Engineer: The surface this nanobody covers is a mostly helical patch, with a short connecting loop, near the N-terminus of a tetratricopeptide repeat protein from Phycisphaerae.

The target sequence is: MSERIEQLQKLLETDPNDPFCLYGLAQEYGKEDDHEQAVAWYDRTLEADANYCYAYYHKAKSLDELDRTEEARETLERGIERAQAVGDEKALGELAGYLDALT

The starting binder is: QVQLVESGGGLVQAGGSLRLSCAASGRDFSTYISGWFRQAPGKEREFVAAINWVRDKTYYADSVKGRFTISRDNAKNTVYLQMNSLKPEDTAVYYCAALAVYPGEGGYDFSIYWGQGTQVTVSS

Backbone model:
Amino acid sequence: MSERIEQLQKLLETDPNDPFCLYGLAQEYGKEDDHEQAVAWYDRTLEADANYCYAYYHKAKSLDELDRTEEARETLERGIERAQAVGDEKALGELAGYLDALT
Amino acid sequence: QVQLVESGGGLVQAGGSLRLSCAASGRDFSTYISGWFRQAPGKEREFVAAINWVRDKTYYADSVKGRFTISRDNAKNTVYLQMNSLKPEDTAVYYCAALAVYPGEGGYDFSIYWGQGTQVTVSS
Repeated sequence: MSERIEQLQKLLETDPNDPFCLYGLAQEYGKEDDHEQAVAWYDRTLEADANYCYAYYHKAKSLDELDRTEEARETLERGIERAQAVGDEKALGELAGYLDALT
Repeated sequence: QVQLVESGGGLVQAGGSLRLSCAASGRDFSTYISGWFRQAPGKEREFVAAINWVRDKTYYADSVKGRFTISRDNAKNTVYLQMNSLKPEDTAVYYCAALAVYPGEGGYDFSIYWGQGTQVTVSS
């Protein structure tokens, strides 16, 4: 486990359900190519905030790296629904574009 | 890149007060969480206090509750640690840390930055 991940986990002790910090931890695991952990922490992010649109995008990228491509498509479809529901046009465009690339 | 610069450390008698400052500078970032950590000689770096700029929450280690206060100035992008009723056990190098958020691929990116530290020495 990298020193950066340990330091980030320590900062999460201040608010263990902060979706911004949970998302950041998922990003750090993804940078280290630990996509199993990245997916788990994106799931924690979405548990804290189901409308965290970019968590769907990056979860799908990690699933694709793990050859779990059908799960990646399902994740993107859910992200599209959430981006539409909250009116996040930028996230919607990026989610839809990635889904198209996988189809 | 974000730079964190601490100031306000020094020598003070037990029972005295000091105010630490940590100014953040850089481009195209915002600060999400700021915190203070300290490291005494021969000991591990330990958490002191944190403030979440977005959720507007503060947190303190048990050893400093009631004596230390963390605060911020959004206009100056600066966080403060007011240290009252100082004890010799508070002697340490104090580091500020910040979780900085950037525009990035897929929405945003972030990084964690540390200052160089400022010495606080509390004499008995």

How do they meet?

Analyst: Every structure and outcome here is computed, and none is measured. Numbering is sequential along each chain, with no antibody scheme. The binder's CDR1 and CDR2 face the target loop at D15 and D18, while CDR3 lies across target helix residues including L8, F20 and G24. The framework touches target Q7 and T14. Each step is compared with the baseline, the best design so far.

Engineer: I'm thinking about F110→Q in the binder's CDR3. Is it worth it?

Analyst: Probably not; binding is predicted to fall sharply. The phenylalanine rests against target L8, G24 and E28, and with glutamine the binder has no reliable placement. Glycine leaves room on a helix surface for a flat ring, and a flexible polar side chain probably fills that space poorly.

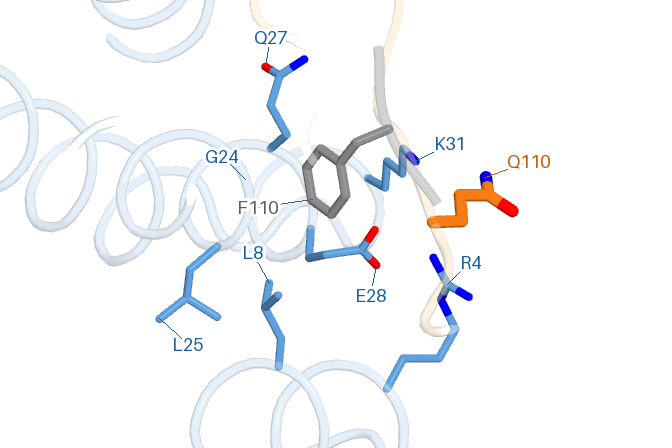
F110→Q overlaid on the earlier pose near target L8, G24 and E28, with the old side chain gray, the new one orange and target residues blue. Each close-up shows one of several predicted models, with close polar atoms joined by dashes; the text follows the consensus of the predictions, so the two can differ.

Engineer: Tell me whether G107→V, also in CDR3, leaves binding better or worse than the baseline.

Analyst: Worse, by prediction. The glycine only grazes target Y54 and E94, and the variant's position is too uncertain to interpret. The loop may need glycine's small size or backbone freedom here.

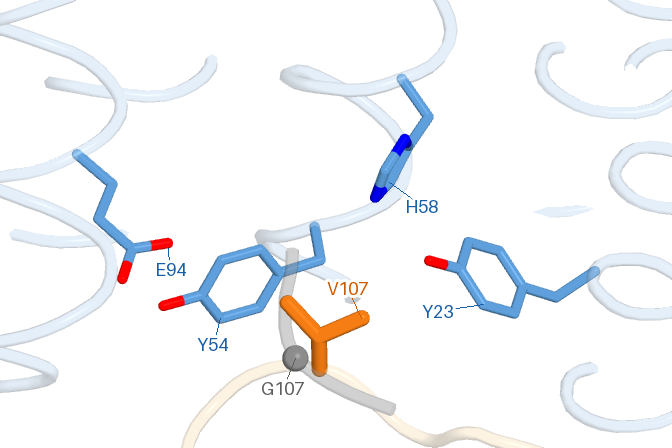
G107→V beside target Y23, Y54, H58 and E94.

Engineer: Suppose Y59→F in CDR2 comes with G106→S and F110→N in CDR3. What happens to binding?

Analyst: It is expected to weaken greatly, and no dependable pose emerges. In the baseline, binder Y59 lies against target T14 and D15, and binder G106 skims the surface around target Y54. Losing the ring at 110 again is a plausible cause, but this step cannot separate the replacements.

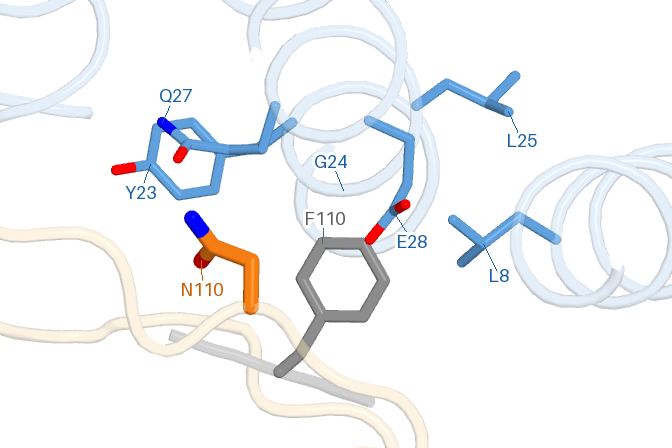
F110→N among target L8, Y23, G24 and E28.

Engineer: How would you describe the impact of Y108→A in CDR3?

Analyst: Negligible, as modelled. Tyrosine packs against target F20 and Y23, whereas alanine hardly reaches target Y23 and Q27. New hydrogen bonds, from the binder's G106 backbone to target E94 and from binder W114 to target Q7, may offset the loss.

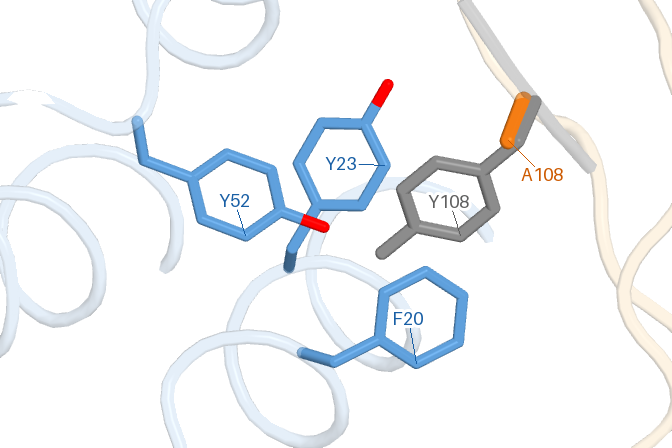
Y108→A next to target F20, Y23 and Y52.

Engineer: How does G106→Q in CDR3 change affinity?

Analyst: It probably leaves predicted affinity unchanged. Glutamine adds packing against target Y54 and Y57, and its backbone bonds to target H58. Other CDR3 contacts form too, but binder N52 loses its hydrogen bond to target D18 and binder F110 leaves target L8, so the changes may cancel.

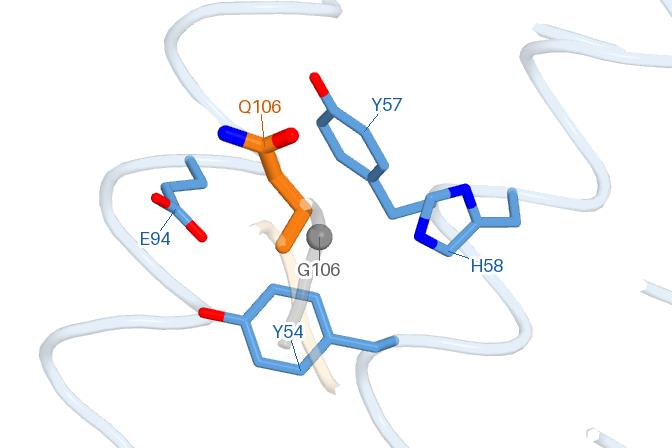
G106→Q with target Y54, Y57, H58 and E94.

Engineer: Give me a call on D109→H in CDR3: keep, cut or indifferent?

Analyst: Indifferent; computed binding is flat. Aspartate's salt bridge to target K31 gives way to a faint contact with target Q27. Target K31 bonds to the backbone of binder F110 instead, which may make the bridge dispensable.

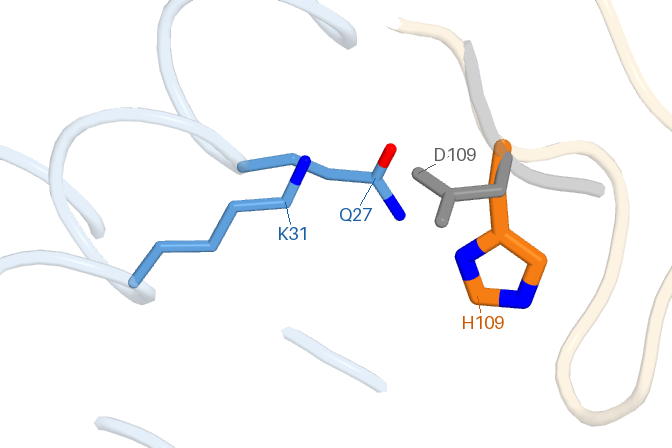
D109→H near target Q27 and K31.

Engineer: Is I112→V, late in CDR3, worth making?

Analyst: Not for binding; no change is expected. Both side chains touch target L8, so isoleucine's extra carbon seems to add little.

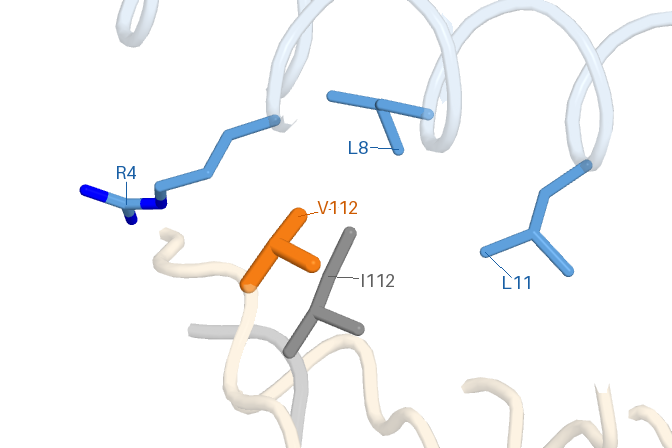
I112→V beside target R4, L8 and L11.

Engineer: Does combining E105→Y, G106→Q and I112→V in CDR3 leave binding better or worse?

Analyst: Worse in the prediction, so the starting design remains the baseline. Binder E105 originally just brushes target H58, and the variant cannot be placed with confidence. The other two replacements are each neutral alone, which points to the tyrosine or to an effect of the combination.

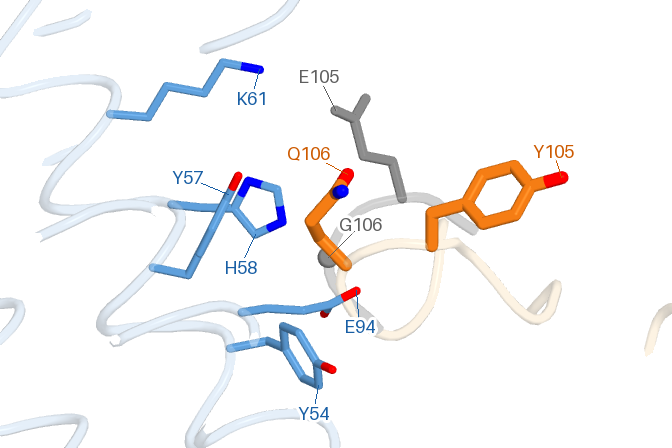
G106→Q and E105→Y near target Y54, Y57, H58 and K61.

Engineer: Suppose Y32→L in CDR1 is introduced with S111→E and I112→F in CDR3. What happens?

Analyst: Binding is predicted to improve, and all three enter the baseline. Leucine keeps tyrosine's contact with target F20 but gives up its hydrogen bond to target D18. Glutamate forms a salt bridge with target K31, where serine has no steady partner. Phenylalanine spreads over target R4, Q7 and L11, in place of isoleucine's contact with L8.

Elsewhere, binder I33, F37 and F47 gain contacts with target L12, Q7 and K10 respectively, while CDR2 loosens its hold on target D18. Broader coverage of the first helix may outweigh the losses, though no single replacement can take the credit.

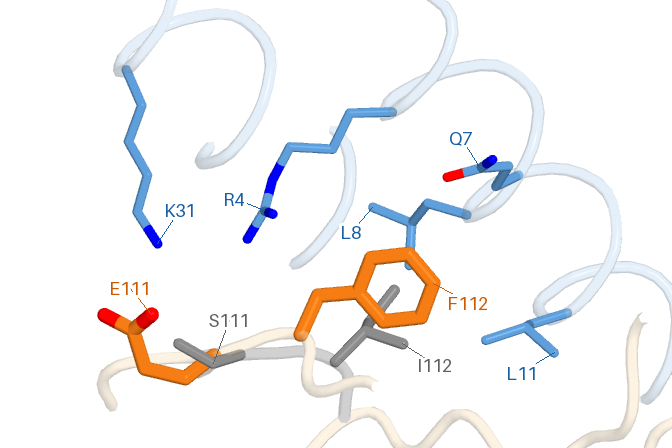
I112→F and S111→E with target R4, Q7, L11 and K31.

Engineer: What is the impact of K57→S in CDR2?

Analyst: Positive, according to the prediction, and it is carried forward. Lysine's salt bridge to target D15 becomes a hydrogen bond from serine, and contact with target T14 persists. Binder N52 now also bonds to target D15, and binder F47 reaches target L11. The shorter side chain may let its neighbours settle closer.

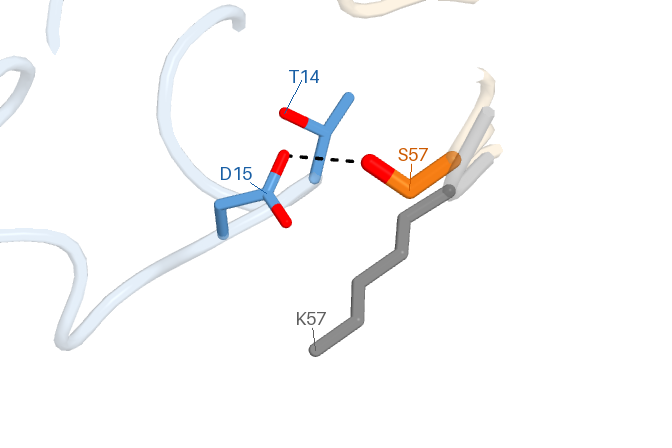
K57→S beside target T14 and D15.

Engineer: How does the binder's Y59→F change affinity on its own?

Analyst: Modelled affinity stays about level, so tyrosine remains. Either ring lies against target E13 and T14, suggesting that the hydroxyl contributes little.

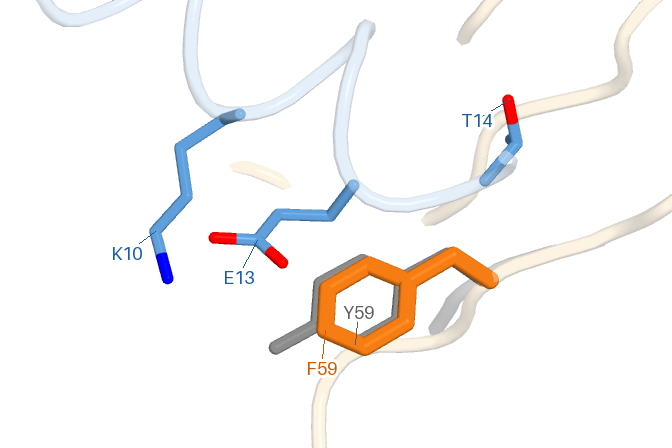
Y59→F near target K10, E13 and T14.

Engineer: What's your call on I33→V in CDR1: keep, cut or indifferent?

Analyst: Keep; predicted binding improves, and the baseline takes the valine. Both residues contact target L11 and L12, but neighbouring binder L32 now reaches target C21 as well. Trimming the side chain may allow a snugger fit on this hydrophobic patch.

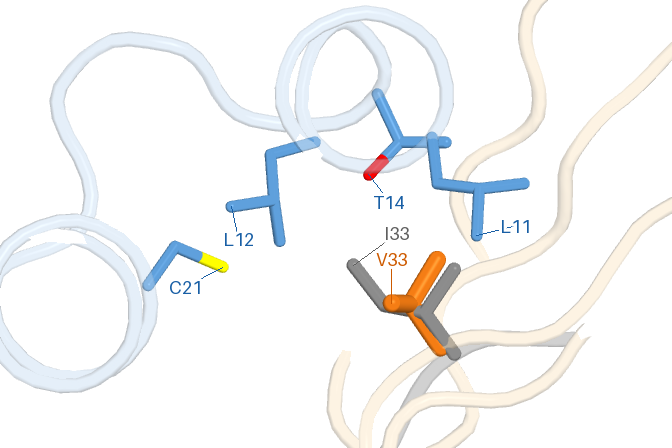
I33→V with target L11, L12, T14 and C21.

Engineer: I'm considering G107→S in CDR3. Worth it?

Analyst: Probably not; a large drop in binding is predicted. Glycine makes only glancing contact with target Y23, Y54 and E94, and the serine variant has no trustworthy pose, so contacts do not explain it. Since valine and the smaller, polar serine both do harm, the loop may need a backbone shape that favors glycine.

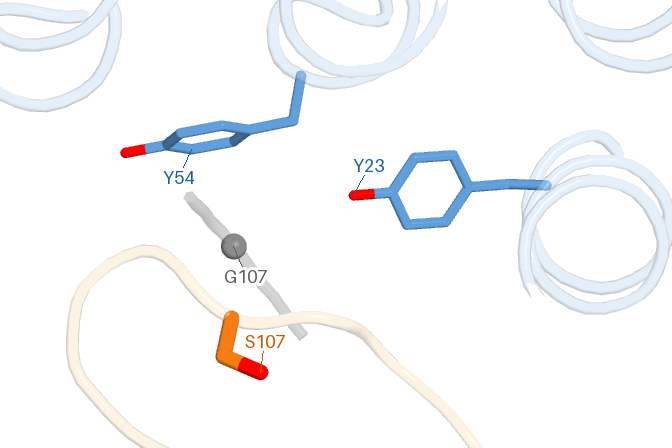
G107→S overlaid on the earlier pose near target Y23 and Y54.

Engineer: Is binding better or worse than the baseline with the binder's F110→I?

Analyst: Far worse, as computed. In this baseline the ring touches target F20, Y23, G24 and Q27, and its backbone bonds to target K31. Isoleucine retains packing only against target Y23 and G24, and the backbone bond shifts to target Q27. Other parts of the binder lose contacts with target L11, L12 and D15, despite some gains nearby. Hydrophobicity alone seems insufficient, and the ring's shape probably matters.

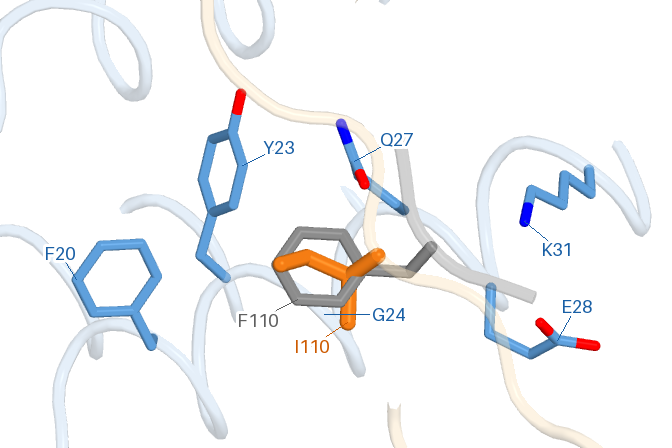
F110→I among target F20, Y23, G24, Q27 and K31.

Engineer: Suppose L99→F goes into CDR3. What happens to binding?

Analyst: It is expected to improve, and this becomes the baseline. Leucine at this stage contacts target L8, while phenylalanine spans target L8, G24 and E28. The larger ring appears to bridge the target's first two helices.

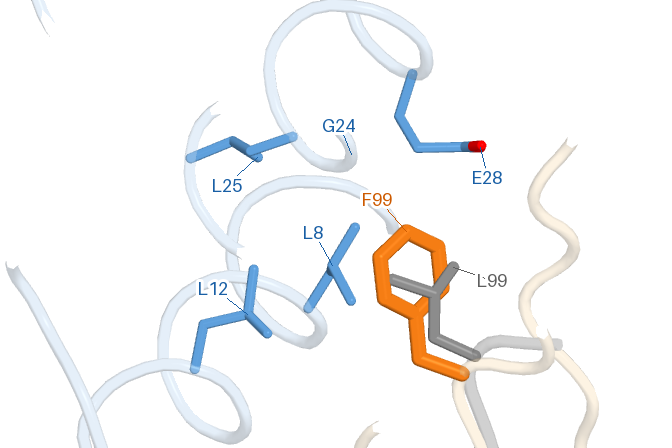
L99→F beside target L8, G24 and E28.

Engineer: How would you describe the impact of Y59→E in CDR2?

Analyst: Negligible in the prediction, so tyrosine stays. Glutamate still lies against target E13 and T14, though it brings a like charge close to E13. Binder R55 gains contact with target D15, and binder F37 loses target L11. The position may be exposed enough for water to soften the repulsion.

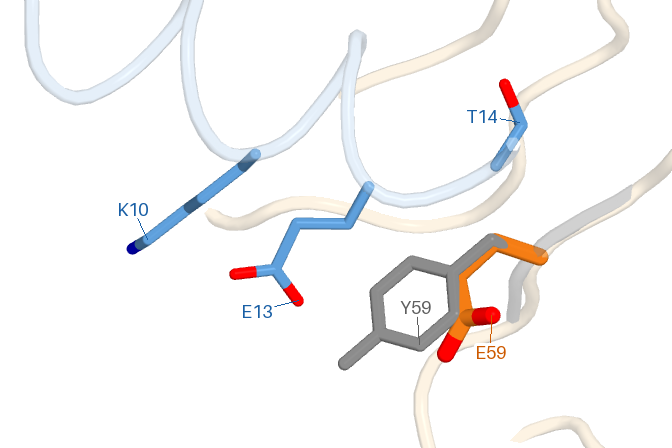
Y59→E near target K10, E13 and T14.

Engineer: Which design comes out best overall?

Analyst: The one carrying Y32→L, I33→V, K57→S, L99→F, S111→E and I112→F. It is predicted to bind far better than the start, with a confidently modelled interface.

Its sequence is: QVQLVESGGGLVQAGGSLRLSCAASGRDFSTLVSGWFRQAPGKEREFVAAINWVRDSTYYADSVKGRFTISRDNAKNTVYLQMNSLKPEDTAVYYCAAFAVYPGEGGYDFEFYWGQGTQVTVSS

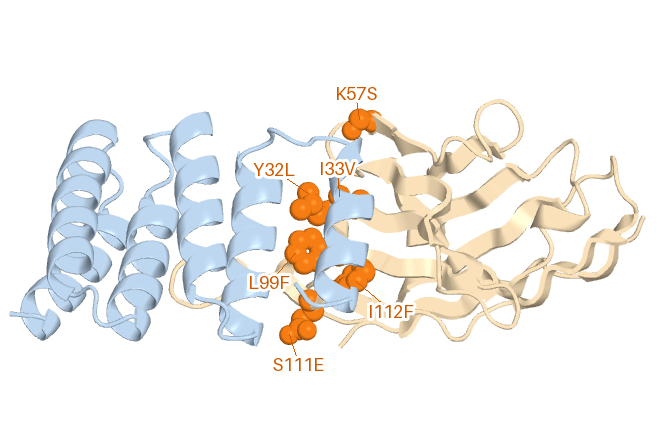
The whole final complex, with the target pale blue, the binder pale orange and side chains that differ from the start as orange spheres.

Engineer: What does this target want from a binder?

Analyst: The predictions favor aromatic rings across its first two helices. Binder F110 covers target F20, Y23, G24 and Q27, binder F99 links target L8 to G24 and E28, and binder F112 lies along target R4, Q7, L8 and L11. The support for F112 is shared with binder L32, on target F20 and C21, and binder E111, paired with target K31.

Toward the target's loop, smaller side chains are favored: valine at binder position 33 against target L11 and L12, and serine at 57, which joins binder N52 in hydrogen bonding to target D15. Binder positions 59, 106, 108 and 109 tolerate the single replacements tried but gain nothing from them. The predictions argue most strongly against giving up the binder's ring at 110 or adding a side chain to its glycine at 107.